# Side-chain replacements in a minibinder against a PilT-like protein

The target was a PilT-like protein from *Fimbriimonas ginsengisoli*.

Target sequence: MNSGGYLLDTNVFLWANENYAKVSPEAKIALAEPSAPLYVSVASLWEMQIKHGLGKLFLPDDIDRIAIRYADKIKTDFLAITLGHVGTLYRLPMIHRDPFDRMLIAQALAEGLTIVSPDPVLREYGAPVLW

Starting binder sequence: SLKEMILELLNSMLKQVKKLKKDEKYKAGAEEMEELIKELIEEVEEEDDEEELEKMFITAVMLNMAIEYVDFIDDNEDDDEEEEEEEEN

The two are predicted to dock like this:
Amino acid sequence: MNSGGYLLDTNVFLWANENYAKVSPEAKIALAEPSAPLYVSVASLWEMQIKHGLGKLFLPDDIDRIAIRYADKIKTDFLAITLGHVGTLYRLPMIHRDPFDRMLIAQALAEGLTIVSPDPVLREYGAPVLW
Amino acid sequence: SLKEMILELLNSMLKQVKKLKKDEKYKAGAEEMEELIKELIEEVEEEDDEEELEKMFITAVMLNMAIEYVDFIDDNEDDDEEEEEEEEN
Repeated sequence: MNSGGYLLDTNVFLWANENYAKVSPEAKIALAEPSAPLYVSVASLWEMQIKHGLGKLFLPDDIDRIAIRYADKIKTDFLAITLGHVGTLYRLPMIHRDPFDRMLIAQALAEGLTIVSPDPVLREYGAPVLW
Repeated sequence: SLKEMILELLNSMLKQVKKLKKDEKYKAGAEEMEELIKELIEEVEEEDDEEELEKMFITAVMLNMAIEYVDFIDDNEDDDEEEEEEEEN
């Protein structure tokens, strides 16, 4: 019903908390909008954990502490993965292979959300993307 | 059935993880993933509640995303290193 709102990709979630200058002007407006809910997916938290374990992402604390602190700071809610999201994922065309991006797109399409991301390839799936 | 779908996915993931264990770069992470998958298989086999099985399916999908991600980045990484050396000639 209230399907409007924004779904932050992993990098935007981190930049909004750690390096706000990297967030685009249009994304900054969306992040400051008081009436639109902001979400970050649990898939993004999993992506952060995997990248950290591979040495590709520095995390200054345990992932659950960072997730809670960052989400509270920018007033975002966590979006759980549902069977409906998995069903949407399996119907996506195979445009690129990044499984975390593909889940984010599936969630945005299923929930009627706009993805906040600098990555232009996400638009090819038909999901609304803001940057 | 949902149980059969979950077990089919988990067994497919085990095959992929066993391949990753042969790559020294990913061996330790793949061994941890293999243990998680085996534990989840046992839990799924013993579970009869559909709601709990649905949660286990989501967990399996999330674990599979990690396996797919490692495969995705491994293809990109190897190409970059080999191309630079060949172009010097």

All structures and binding effects described here are model predictions, not experimental findings.

## Round 1

The binder was assessed with methionine in place of Leu63, isoleucine in place of Ala66, glutamate in place of Asp71 and glutamine in place of Asp75. It was predicted to underperform the starting design by a wide margin, so the starting sequence remained the working design.

On binder helix 3, Leu63 and Ala66 had rested against target Trp46, Ala66 also meeting Ile50, while both aspartates had formed salt bridges with target Arg97. The variant could not be placed reliably on the target, leaving the cause unresolved.

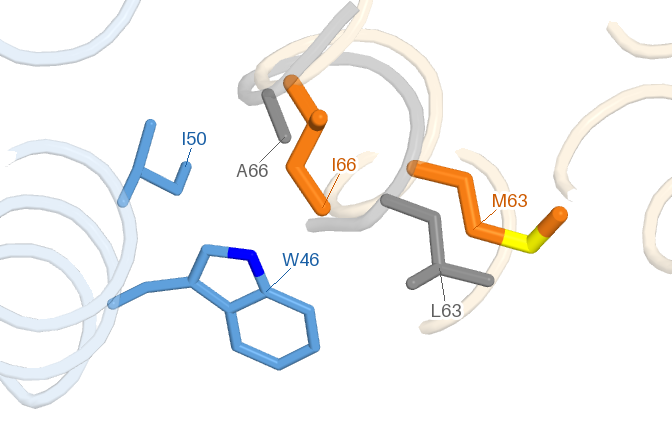
Isoleucine in place of Ala66 and methionine in place of Leu63 near target Trp46 and Ile50, with old side chains gray, new ones orange and target residues blue. Throughout, dashed lines are the polar contacts of just the one model drawn; a bond that most other predictions lack is treated as absent in the text.

## Round 2

After leucine was put in place of Ile58, serine in place of Asp71, tryptophan in place of Phe72 and arginine in place of Asp75, predicted affinity was lower. The working design stood.

Ile58 had spanned target Ile81, Thr82 and Leu83, whereas the differently branched leucine reached only Leu83. Positions 71, 72 and 75 all let go of target Arg97, and binder Leu63 left target Trp46. No single loss could be blamed.

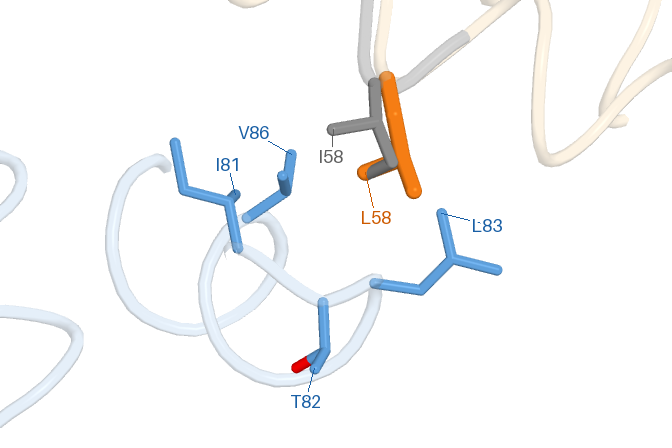
Leucine in place of Ile58, beside target Ile81, Thr82, Leu83 and Val86.

## Round 3

With leucine in place of Gly29 and methionine in place of Leu36, affinity was estimated to be higher than that of the working design. Both replacements were carried forward.

Neither original residue, both on binder helix 2, had engaged the target steadily. Leu29 now lay against target Ile50 and Leu54, and Met36 grazed target Trp46. Leucine buries nonpolar surface and favors a helix more than glycine does, a plausible source of the gain, although it was not tested alone.

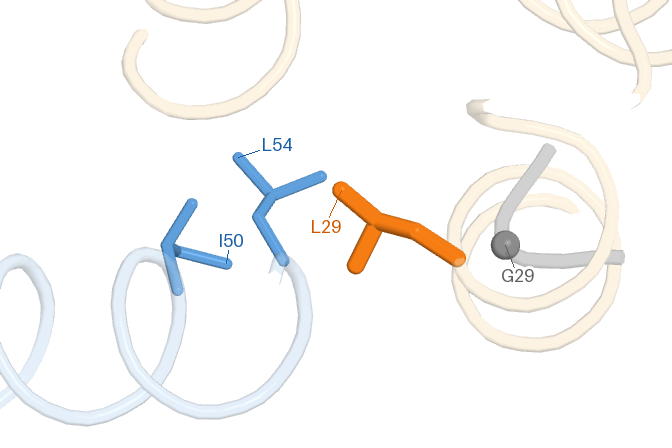
Leucine in place of Gly29, beside target Ile50 and Leu54.

## Round 4

Set against the new working design, a variant with tyrosine in place of Met36 and lysine in place of Glu54 was a weaker predicted binder and was dropped.

Tyr36 lacked methionine's light contact with target Trp46. Lys54, on helix 3, leaned on target Leu83 as glutamate had, despite the reversed charge. These small contact changes did not clearly explain the decline.

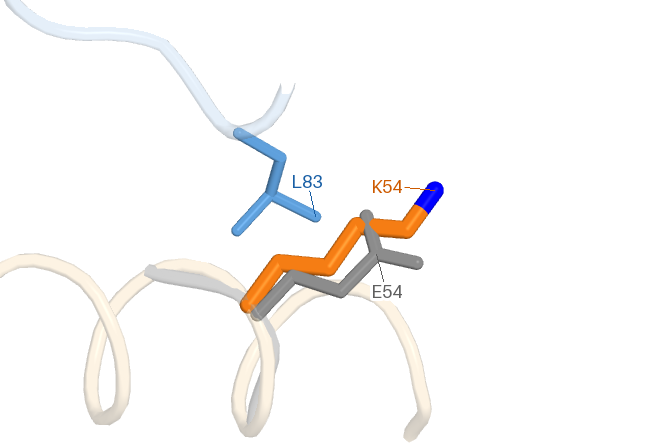
Lysine in place of Glu54, beside target Leu83.

## Round 5

With leucine in place of Glu54 and glutamine in place of Met62, the binder was expected to hold the target less firmly. Neither replacement was kept.

The new leucine only brushed target Leu83. Gln62 still met target Trp46 and Ile81 and hydrogen-bonded to Trp46, as Met62 had through a backbone bond, but brought a polar amide into nonpolar surroundings. Binder Tyr69 gained contacts with target Glu47 and Asp98, including a hydrogen bond to Glu47, while binder Leu29 and Ala66 left target Ile50. The polar gains apparently did not repay the lost packing.

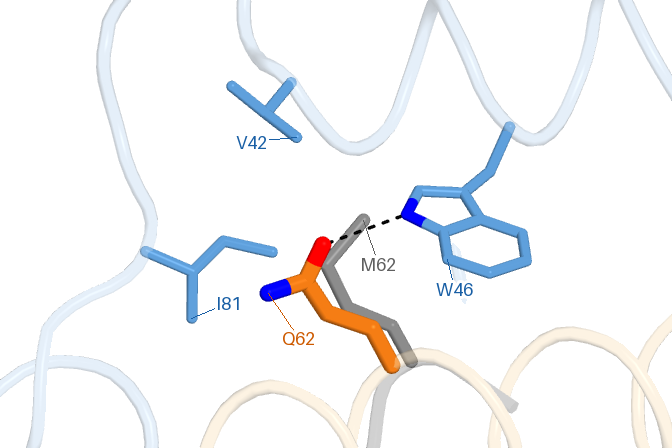
Glutamine in place of Met62, beside target Val42, Trp46 and Ile81.

## Round 6

Predicted affinity after introducing glutamine in place of Glu54, tyrosine in place of Ala66, proline in place of Phe72 and asparagine in place of Asp75 was reduced. The working design was retained.

Gln54 still met target Leu83, and Tyr66 still met target Trp46 and Ile50. However, binder Tyr26 and Leu29 lost their hold on the target's Ile50–Leu54 patch, perhaps displaced by the new ring. Helix-disrupting proline gave up target Arg97 and Asp98, and neutral Asn75 made no salt bridge.

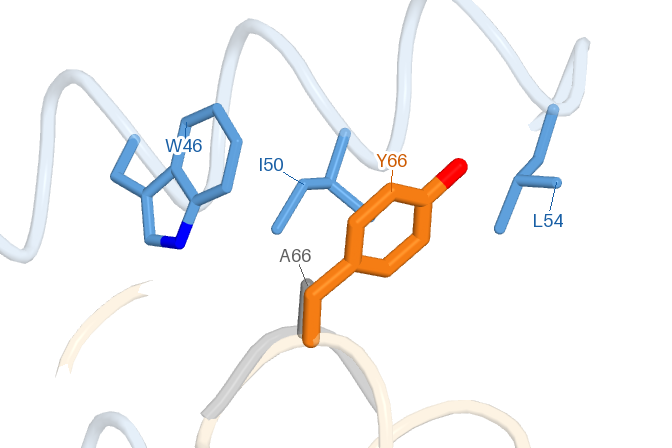
Tyrosine in place of Ala66, beside target Trp46, Ile50 and Leu54.

## Round 7

Assessed with methionine in place of Phe57 and leucine in place of Val61, the binder was predicted to fall far short of the working design, which stayed unchanged.

Phe57 had covered target Leu83 and Val86, but methionine found no stable partner. Leu61 preserved the contact with target Val86, and binder Met36 settled more fully on target Trp46. Loss of the broad aromatic face was the likeliest cause, though the larger residue at 61 may have contributed.

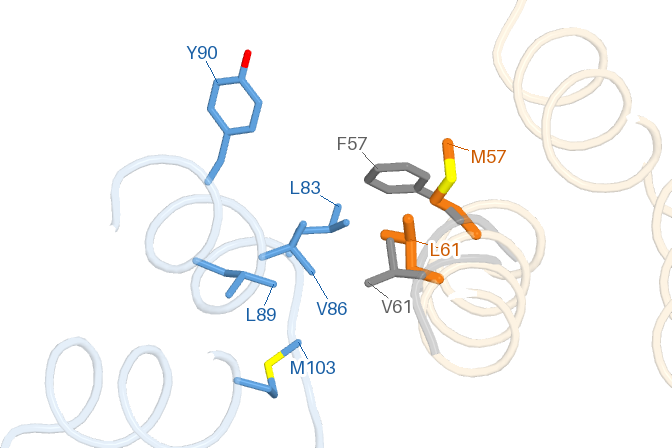
Methionine in place of Phe57 and leucine in place of Val61, beside target Leu83, Val86, Leu89, Tyr90 and Met103.

## Round 8

After arginine was put in place of Lys27 and glutamate in place of Asp75, predicted affinity was about the same. The replacements were not adopted.

Position 27, on helix 2, had no lasting target contact with either side chain. Glu75 merely grazed target Arg97, where aspartate had formed a salt bridge, suggesting that this ion pair contributed little.

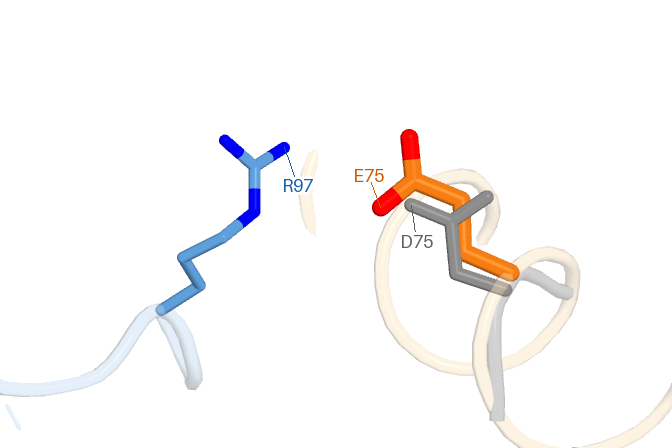
Glutamate in place of Asp75, beside target Arg97.

## Round 9

With leucine in place of Met62 and tryptophan in place of Phe72, affinity was estimated to be close to that of the working design, which was kept.

Leu62 reproduced the packing against target Trp46 and Ile81 and the backbone hydrogen bond to Trp46. Trp72 lay against target Arg97 and Asp98, like phenylalanine. Conserving nonpolar and aromatic character seemed sufficient here, even though binder Leu29 slipped off target Ile50.

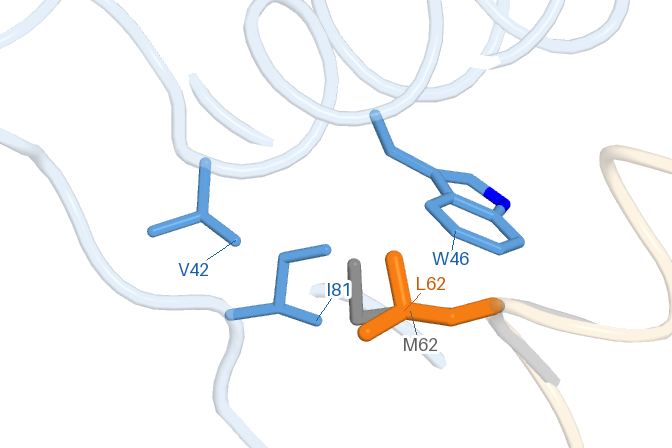
Leucine in place of Met62, beside target Val42, Trp46 and Ile81.

## Round 10

Compared with the working design, a variant with asparagine in place of Ile58 and phenylalanine in place of Val70 was a much weaker predicted binder and was discarded.

Polar Asn58 barely reached target Ile81 and abandoned Thr82 and Leu83. Phe70, unlike valine, reached target Ile50 and Leu54, but binder Leu29 lost those same partners and binder Leu63 left target Trp46. The ring appeared to compete for an occupied patch.

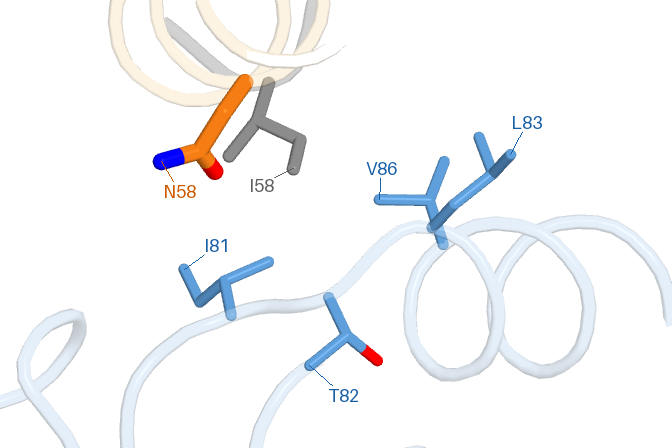
Asparagine in place of Ile58, beside target Ile81, Thr82, Leu83 and Val86.

## Round 11

With alanine in place of Val61 and tyrosine in place of Met65, the binder was expected to hold the target far less firmly. Neither was kept.

Val61 had touched target Val86, and Met65 had nestled against target Pro99, Phe100 and Met103. No dependable bound structure emerged. Alanine might have left a gap, or the rigid ring might not have fitted where flexible methionine did.

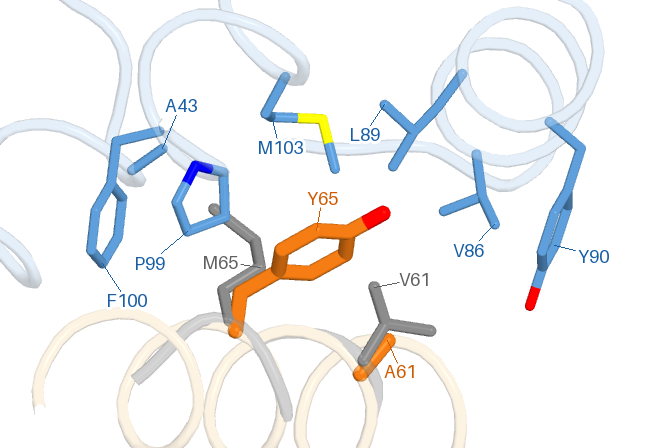
Tyrosine in place of Met65 and alanine in place of Val61, beside target Ala43, Val86, Leu89, Tyr90, Pro99, Phe100 and Met103.

## Round 12

Predicted affinity after introducing asparagine in place of Met65 and isoleucine in place of Phe72 was greatly reduced, and the working design stood.

Ile72 retained target Arg97 and Asp98, but Asn65 kept only target Pro99, losing Phe100 and Met103. Binder Met62 picked up target Ala43 and Phe100 while losing its backbone hydrogen bond to Trp46, and binder Tyr69 gained target Glu47. A short polar side chain probably filled the nonpolar site at 65 poorly.

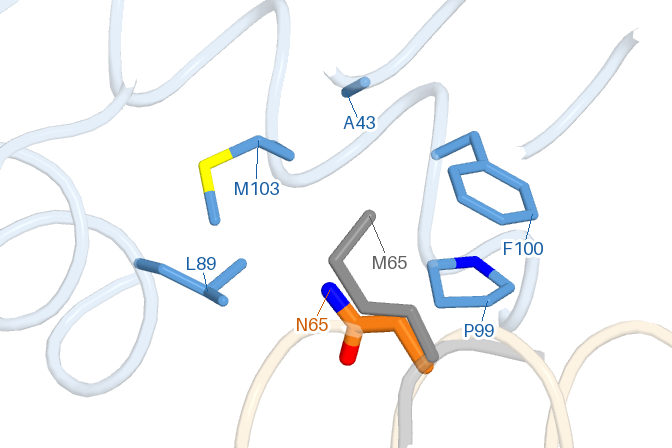
Asparagine in place of Met65, beside target Ala43, Leu89, Pro99, Phe100 and Met103.

## Round 13

The binder was assessed with arginine in place of Glu54, lysine in place of Ile58, phenylalanine in place of Met65 and tyrosine in place of Asp71. It was predicted to underperform the working design severely and was set aside.

The original residues had engaged target Ile81 to Leu83, the site around Phe100, and Arg97. The variant's placement was too uncertain to assign contacts. Charge at nonpolar position 58 and another ring at 65 were both plausible liabilities.

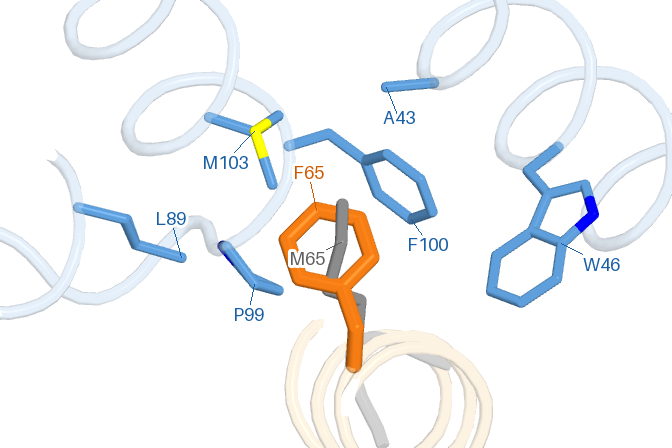
Phenylalanine in place of Met65, beside target Ala43, Trp46, Leu89, Pro99, Phe100 and Met103.

## Round 14

After leucine was put in place of Tyr69 and lysine in place of Ile73, predicted affinity was much lower. Neither was carried forward.

Leu69 retained target Ile50, Pro99 and Phe100 but missed Lys51 and Leu54, which tyrosine had reached. Ile73 had skimmed target Leu54 and Lys56, whereas Lys73 put a positive charge near target Lys51. Binder Leu29 also left target Ile50. Repulsion and reduced packing may both have mattered.

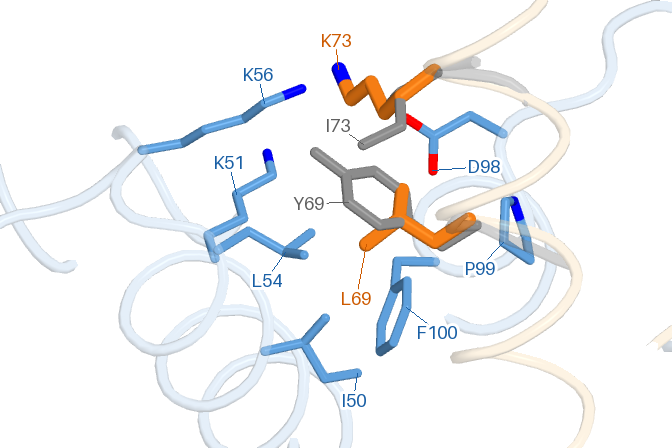
Leucine in place of Tyr69 and lysine in place of Ile73, beside target Ile50, Lys51, Leu54, Lys56, Asp98, Pro99 and Phe100.

## Round 15

With leucine in place of Met33, tyrosine in place of Leu63, leucine in place of Ile73 and aspartate in place of Glu83, affinity was estimated to exceed that of the working design. All were carried forward.

Unlike methionine, Leu33 on helix 2 reached target Trp46. Tyr63 kept contact with that tryptophan, and binder Met36 engaged it more fully. Leu73 settled against target Lys56, while binder loop position 83 stayed clear of the target. Fuller enclosure of Trp46 may explain the gain, which came despite binder Asp71 losing its salt bridge to target Arg97.

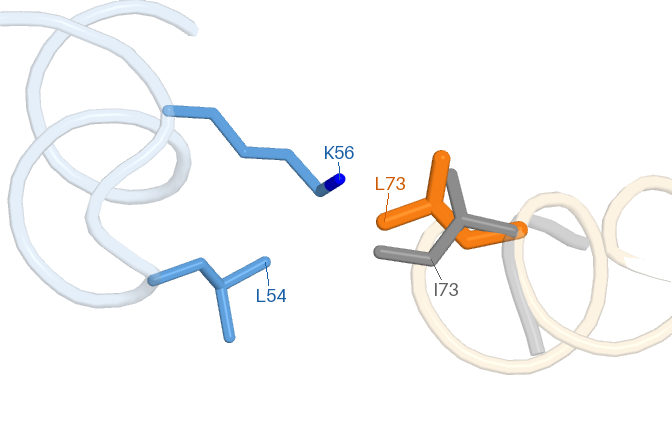
Leucine in place of Ile73, beside target Leu54 and Lys56.

## Round 16

Set against the updated working design, a variant with methionine in place of Leu33, isoleucine in place of Tyr63, and leucine in place of both Met65 and Tyr69 was a weaker predicted binder and was dropped.

Met33 lost target Trp46, and Ile63 only grazed it. The leucines at 65 and 69 kept their predecessors' partners, while binder Met62 gained target Val42 and binder Phe72 gained target Pro99. Uncovering Trp46 was the most evident cost, though the smaller residue at 69 could also have contributed.

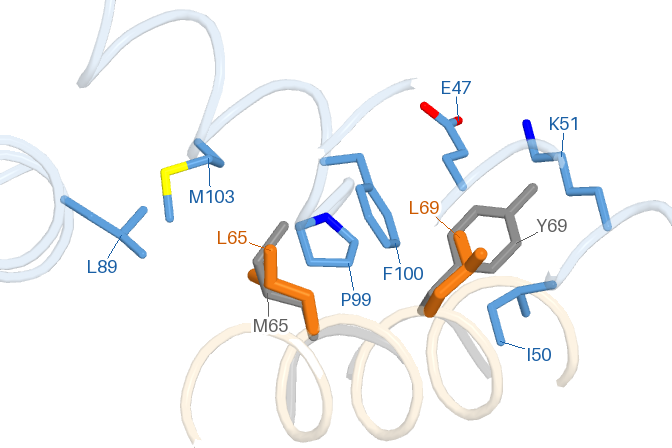
Leucine in place of Met65 and of Tyr69, beside target Glu47, Ile50, Lys51, Leu89, Pro99, Phe100 and Met103.

## Final design

The best design combined the replacements of rounds 3 and 15. It was predicted to bind better than the starting design, with a confidently modelled interface.

Final binder sequence: SLKEMILELLNSMLKQVKKLKKDEKYKALAEELEEMIKELIEEVEEEDDEEELEKMFITAVMYNMAIEYVDFLDDNEDDDEEDEEEEEN

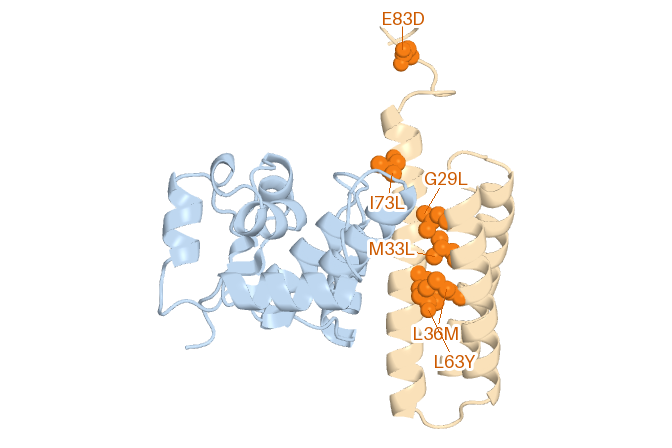
The final complex, with the target pale blue, the binder pale orange and side chains that differ from the start as orange spheres.

## What the predictions favored

Because replacements were always combined, individual preferences remain inferences. The predictions favored broad nonpolar coverage by binder helix 3, supplemented by helix 2. Target Trp46 was best surrounded by binder Leu33, Met36, Tyr63, a small Ala66 and methionine or leucine at 62. Binder Leu29 suited target Ile50 and Leu54.

Aromatic Phe57, branched Ile58 and Val61 of the binder covered the target's Ile81–Val86 stretch, with binder Glu54 at its edge. Flexible, nonpolar Met65 and aromatic Tyr69 suited target Pro99 and Phe100. Binder position 72 accepted phenylalanine or tryptophan against target Arg97 and Asp98, and position 73 suited an uncharged aliphatic residue. Salt bridges to target Arg97 appeared dispensable.

The predictions disfavored designs with polar residues at binder positions 58, 62 or 65, rings at 65 or 70, larger side chains at 66, proline at 72, or positive charge at 73 near target Lys51.